The target was a 4'-phosphopantetheinyl transferase superfamily protein from Brevibacterium antiquum, possibly just one domain of it. The binding site was a largely hydrophobic stretch of β-strands bordered by loops carrying charged residues.

Target sequence: MLNAADQPILTGAAREPLWSQGFLGSITHSRGWCKVAVAQEGVLDYLGIDVEVAALIPENVARTIHSPDELRNAADQVQLADLTSVVIFSAKESVFKAYFQATTIKLAFSQIHMTLDGDGSFWASLAHSDLPSRFSSIAGAWTISEGYVMTAAFQLKS

Starting binder, a nanobody (VHH): QVQLVESGGGLVQAGGSLRLSCAASGYLSRFSSVGWYRQAPGKERELVAGIFISDGRTYYADSVKGRFTISRDNAKNTVYLQMNSLKPEDTAVYYCAALEKGSLLLLYWGQGTQVTVSS

Co-folded model of the target and the binder:
Amino acid sequence: MLNAADQPILTGAAREPLWSQGFLGSITHSRGWCKVAVAQEGVLDYLGIDVEVAALIPENVARTIHSPDELRNAADQVQLADLTSVVIFSAKESVFKAYFQATTIKLAFSQIHMTLDGDGSFWASLAHSDLPSRFSSIAGAWTISEGYVMTAAFQLKS
Amino acid sequence: QVQLVESGGGLVQAGGSLRLSCAASGYLSRFSSVGWYRQAPGKERELVAGIFISDGRTYYADSVKGRFTISRDNAKNTVYLQMNSLKPEDTAVYYCAALEKGSLLLLYWGQGTQVTVSS
Repeated sequence: MLNAADQPILTGAAREPLWSQGFLGSITHSRGWCKVAVAQEGVLDYLGIDVEVAALIPENVARTIHSPDELRNAADQVQLADLTSVVIFSAKESVFKAYFQATTIKLAFSQIHMTLDGDGSFWASLAHSDLPSRFSSIAGAWTISEGYVMTAAFQLKS
Repeated sequence: QVQLVESGGGLVQAGGSLRLSCAASGYLSRFSSVGWYRQAPGKERELVAGIFISDGRTYYADSVKGRFTISRDNAKNTVYLQMNSLKPEDTAVYYCAALEKGSLLLLYWGQGTQVTVSS
């Protein structure tokens, strides 16, 4: 499984990213960096990734990202507790990206309920009236490294 | 390498129960989470239940809440899915998958075990 920055991306005639046959990919940008992760198509049906600067989010902005219950439940899981909100933000971005290409549904932050674990995993439940039930949850991973939060949301290949 | 082996599937009548096992060839503590997935004939795979290895918190898809219970036995390096009040729509191949601790995308999964619920 590759999770590498600076992988080349070919574009097709319609200017969409071209993945090598048998691969699924996701693209993220943060602060002048472009990160790409790919998975062999036979491994995952859905993949979303996100990278954020590991920085404190002001409380008034954080309230648009997560509920008080989400923050309270996650705060004991992120060792640098000041980074809890940016981890939740990035994880929700990954979840949105994982399902958006298949569903075209623009999920609001309040429609994604995030549960983090301290060892770098998460689970998200999704509430939207137009979502098929198979898209009602997704598992993922998070990490903080070298001043960045990185997250991935994934669903196993059928 | 790590191997996950599912077992415990079979044929059961509606309203019945089964317990699935996911045996790991190594310590469960190397994983951050383990999840159960299922794939019904003609349908896409879906996440059914999961457990965070560090503290044992569990999560469930709405379709199985109250009927299924995920648990673990660290001494046996095994994760279980207790399935009660089974319905014909629970018929599927069930797979476990585990995420390597500290990894974004290093996933392991097994070959699956068939559950068939007759009406």

Residues are numbered sequentially along each chain, not by an antibody scheme. All structures and binding effects here were computed, and experiments would be needed to confirm them. Each trial modified the working design, meaning the best one at that point.

Trial 1 made the mutation S54L in the binder's CDR2, where the serine hydrogen-bonded to target D117. This binder was predicted to bind more weakly than the working design. The leucine lay against target G118 and D119, and its nonpolar side chain probably suited this acidic loop poorly.

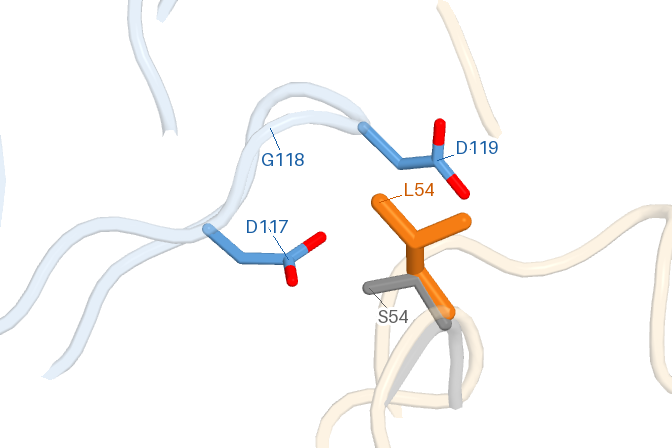
S54L beside target D117, G118 and D119, with the old side chain gray, the new one orange and target residues blue. Here and below, any dashes link polar atoms that lie close in one sampled model; the discussion ignores those that don't recur across predictions.

Trial 2 combined L99S and L105S in CDR3. L99 had rested on target S121, A141 and F154, and L105 on M1, L47, A152 and F154. Against the working design, the prediction was far worse. S99 only grazed F154 and S105 had no lasting contact, suggesting that the pair left hydrophobic surface uncovered.

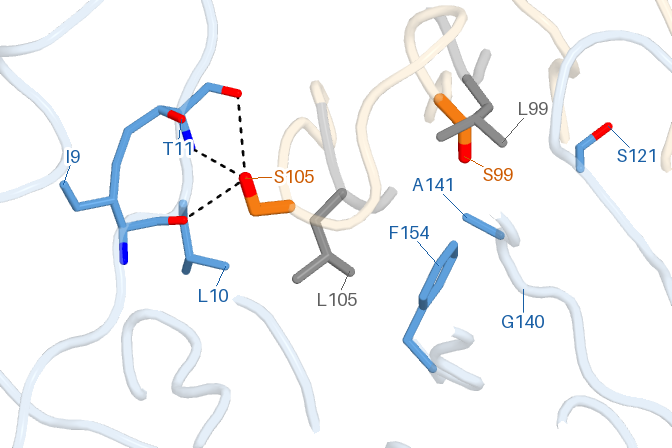
L99S and L105S near target S121, A141 and F154.

Trial 3 tested L99M alone, at the leucine touching target S121, A141 and F154. Introducing it lowered predicted binding sharply. Methionine kept those neighbours and added G140, but the binder shifted and its W109 left target V43. The spot may need leucine's branched shape as well as its hydrophobicity.

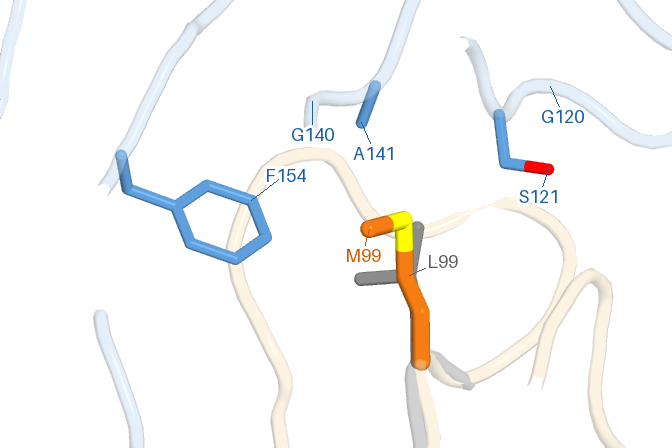
L99M among target S121, G140, A141 and F154.

Trial 4 paired S32Y in CDR1 with Y59N in CDR2, replacing residues that touched target D119 and W123, respectively. This binder was expected to bind far more weakly, and it could not be placed reliably on the target. Crowding at position 32 or the loss of aromatic packing at 59 could have been responsible.

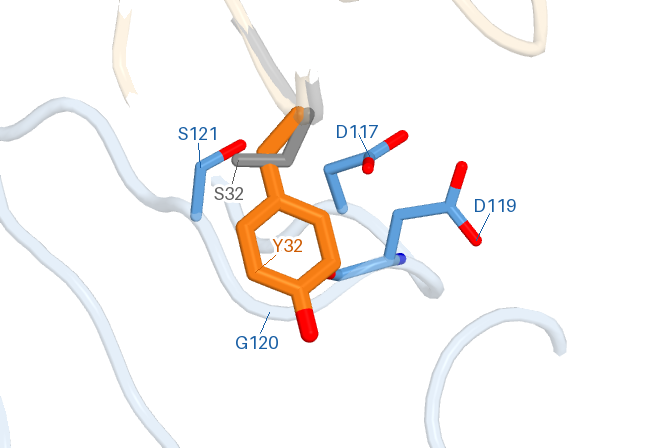
S32Y, overlaid on the earlier pose, near target D117, D119 and S121.

Trial 5 made L105F, enlarging the leucine that met target M1, L47, A152 and F154. The modelled result was worse than the working design. The ring kept A152 but otherwise lay against A37 and I49, and binder R57 lost its salt bridge to target D117. Phenylalanine perhaps did not fit where leucine had sat.

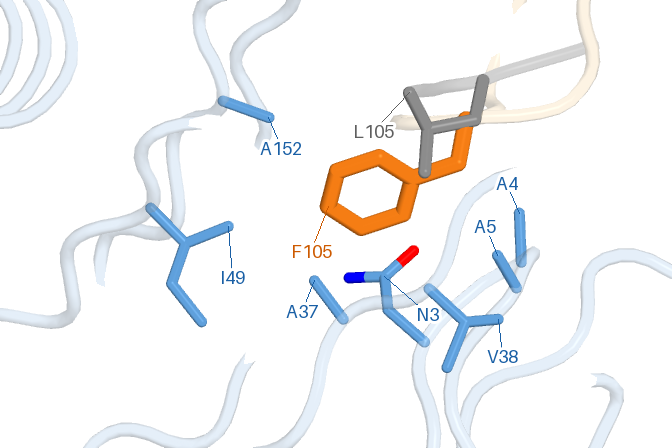
L105F near target A37, I49 and A152.

Trial 6 introduced S103Q and L104F in CDR3. S103 had brushed target G120 and A141, while L104 lay on A141, W142, T143, M150 and T151. Together they raised predicted binding, and this became the working design. Q103 made no persistent contact, whereas F104 kept the leucine's partners and added A152. Fuller coverage of this patch plausibly outweighed the loss of binder K101's salt bridge to target D119, though neither mutation was tested alone.

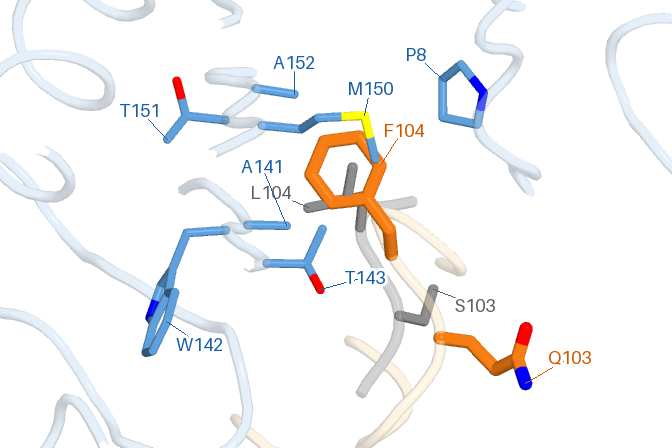
S103Q and L104F with target A141, W142, T143, M150, T151 and A152.

Trial 7 tried L105I, where the leucine now touched target P8, L10, A152 and F154. This binder was predicted to bind less well than the working design. Isoleucine retained only A152 and F154. Since both an isomer and a larger ring had fallen short, shape seemed to matter here.

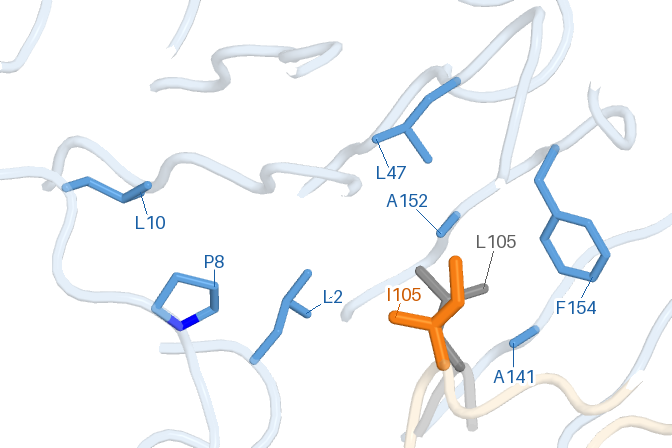
L105I near target P8, L10, A152 and F154.

Trial 8 combined G50S and T58M, at CDR2 positions without stable target contacts. The computed outcome was far worse, with no dependable binding arrangement. The contacts did not explain this, although a disturbance to the shape of CDR2 was possible.

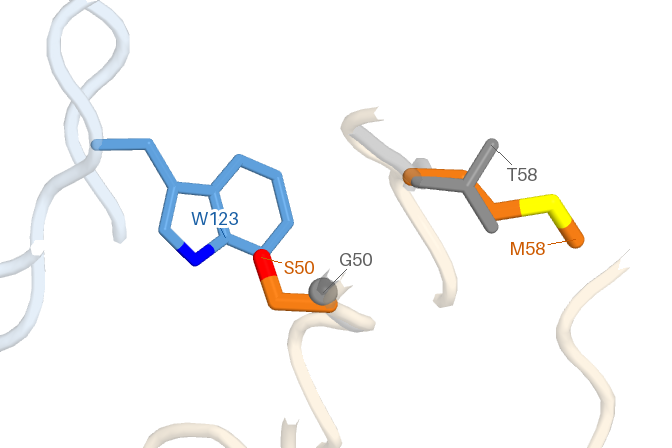
G50S and T58M, overlaid on the earlier pose, near target W123.

Trial 9 made F52Y and L99H. Binder F52 had lain across target T115, L116, D117, S121 and F122, and L99 against A141 and F154. Introducing the pair greatly reduced expected binding and left the pose uncertain. Both added polar groups at packed positions, where burying them may have been costly.

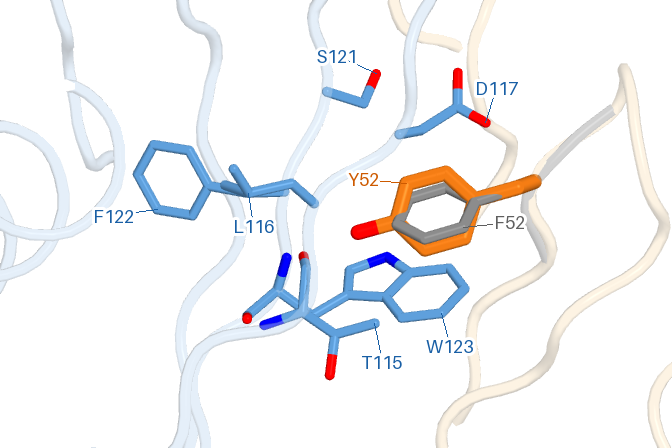
F52Y, overlaid on the earlier pose, beside target T115, L116, D117, S121 and F122.

Trial 10 made L106K in CDR3, where the leucine touched target T11. This binder was predicted to bind more strongly and became the working design. The lysine found no regular partner, so direct contacts did not explain the gain. Elsewhere, binder D55 no longer sat close to the like-charged target D117, which may have helped. Binder S54 and R57 also lost their bonds to D117, so those appeared dispensable.

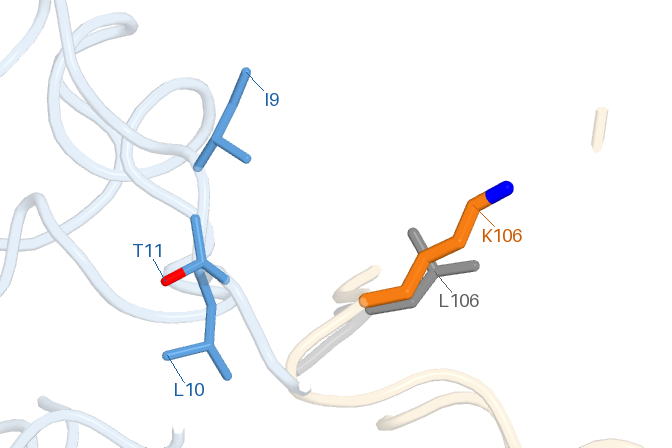
L106K near target I9, L10 and T11.

Trial 11 tested F104S, removing the ring that covered target A141 to T143 and M150 to A152. Compared with the working design, the prediction was much worse. Serine held none of these contacts, and binder S32 and S33 lost their hydrogen bonds to target S121. The ring had probably helped seat the wider interface.

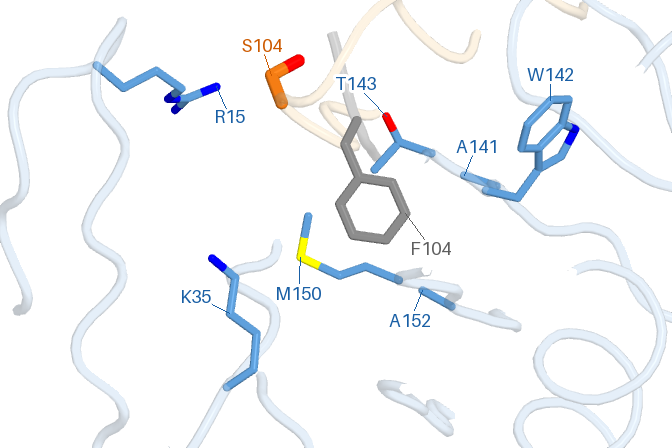
F104S near target A141, W142, T143, M150 and A152.

Trial 12 paired F52Q with Y59L, replacing the binder's rings against the target's T115 to F122 region and W123, respectively. Introducing them cut predicted binding severely, and no trustworthy complex emerged. Flat aromatic surfaces likely suited these strands, but the two effects could not be separated.

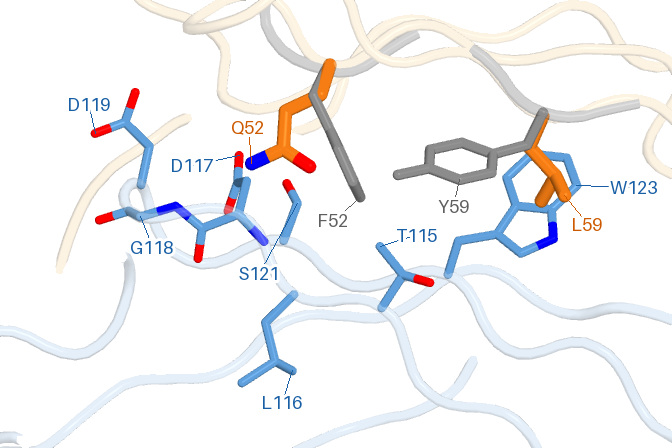
F52Q and Y59L, overlaid on the earlier pose, near target T115, D117, S121 and W123.

Trial 13 combined R57Y and K101Y. Binder R57 had hydrogen-bonded to the backbone of target L116, and K101 had leaned on D119. This binder was expected to bind far more weakly, and its placement was unresolved. Exchanging flexible, positive side chains for rigid rings beside an acidic loop may have hurt both fit and charge complementarity.

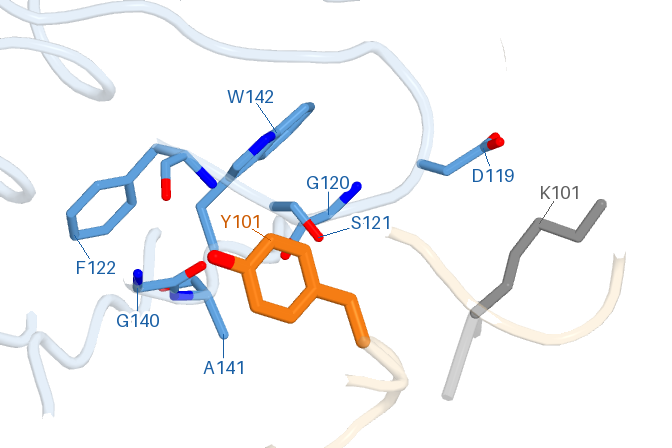
K101Y, overlaid on the earlier pose, near target D119, G120, S121 and A141.

Trial 14 made F52M and L99F, at the residues touching the target's T115 to F122 region and its A141 and F154, respectively. The modelled result was far worse than the working design, without a credible pose. Both replacements were hydrophobic, which again pointed to shape, although either could have caused the drop.

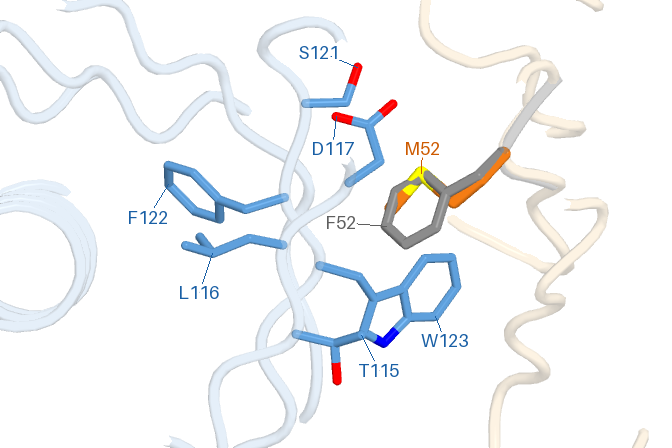
F52M, overlaid on the earlier pose, beside target T115, L116, D117, S121 and F122.

Trial 15 tested G50R, at a glycine with no sustained target contact. Introducing it lowered predicted binding greatly, and the complex could not be modelled with confidence. Taken with trial 8, this suggested little room for a side chain there.

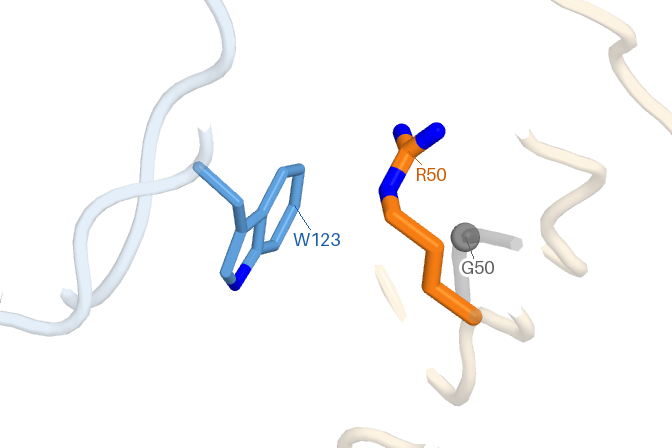
G50R near target W123.

Trial 16 made F104V, at the ring spanning target A141 to T143 and M150 to A152. This binder was predicted to bind much more weakly than the working design. Valine reached only M1 and T143, and binder L105 lost target A152. Like serine, it was probably too small for the patch.

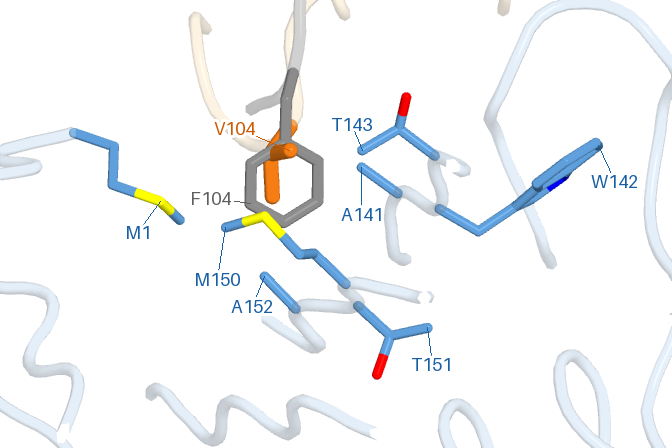
F104V near target M1, T143, M150 and A152.

Trial 17 combined S32G and R57K. Binder S32 had touched target D119 and hydrogen-bonded to S121, while R57 bonded to the L116 backbone. Relative to the working design, the computed outcome was worse. G32 only skimmed the loop and K57 rested on target T115. Losing either hydrogen bond could have accounted for the decline.

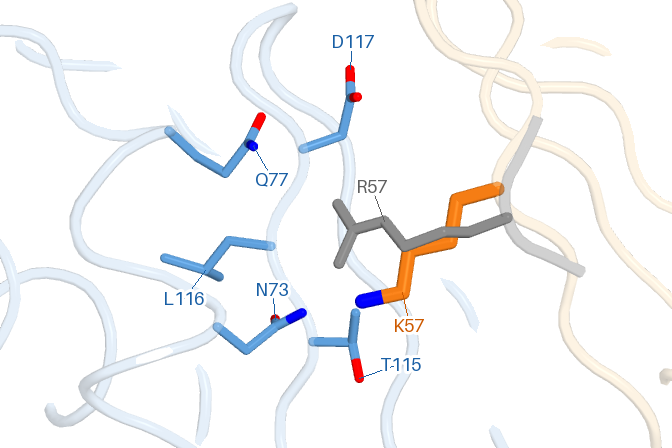
R57K near target T115, L116 and D117.

The best design overall came from trial 10 and carried S103Q, L104F and L106K. It was predicted to bind better than the starting nanobody, with a confidently modelled interface.

Final sequence: QVQLVESGGGLVQAGGSLRLSCAASGYLSRFSSVGWYRQAPGKERELVAGIFISDGRTYYADSVKGRFTISRDNAKNTVYLQMNSLKPEDTAVYYCAALEKGQFLKLYWGQGTQVTVSS

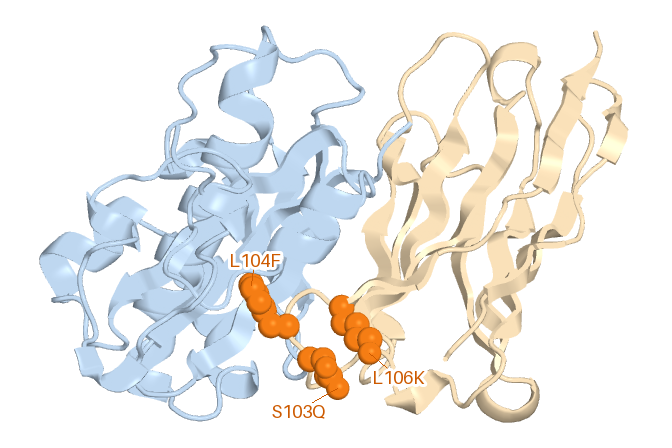
The final complex, with the target pale blue, the binder pale orange and side chains that differ from the start as orange spheres.

For this target, the predictions favored a closely fitted hydrophobic CDR3. Binder position 104 did best with a large ring over target A141 to T143 and M150 to A152. Leucine was preferred at 99, against target A141 and F154, and at 105, against A152 and F154. Neighbouring position 106 did better with lysine than leucine, for unclear reasons.

Mostly from paired mutations, the predictions also favored keeping aromatic F52 and Y59 against the target's T115 to W123 region, S32 as a small hydrogen-bonding partner for target S121, and basic R57 and K101 near the acidic loop. Binder framework residues Y37, Q39, E44, R45 and L47 engaged target R134, I138, A139 and Q155 to S158, but were never varied. The changes to avoid were small side chains at 104, reshaping the leucines at 99 and 105, leucine at 54, and added bulk at G50.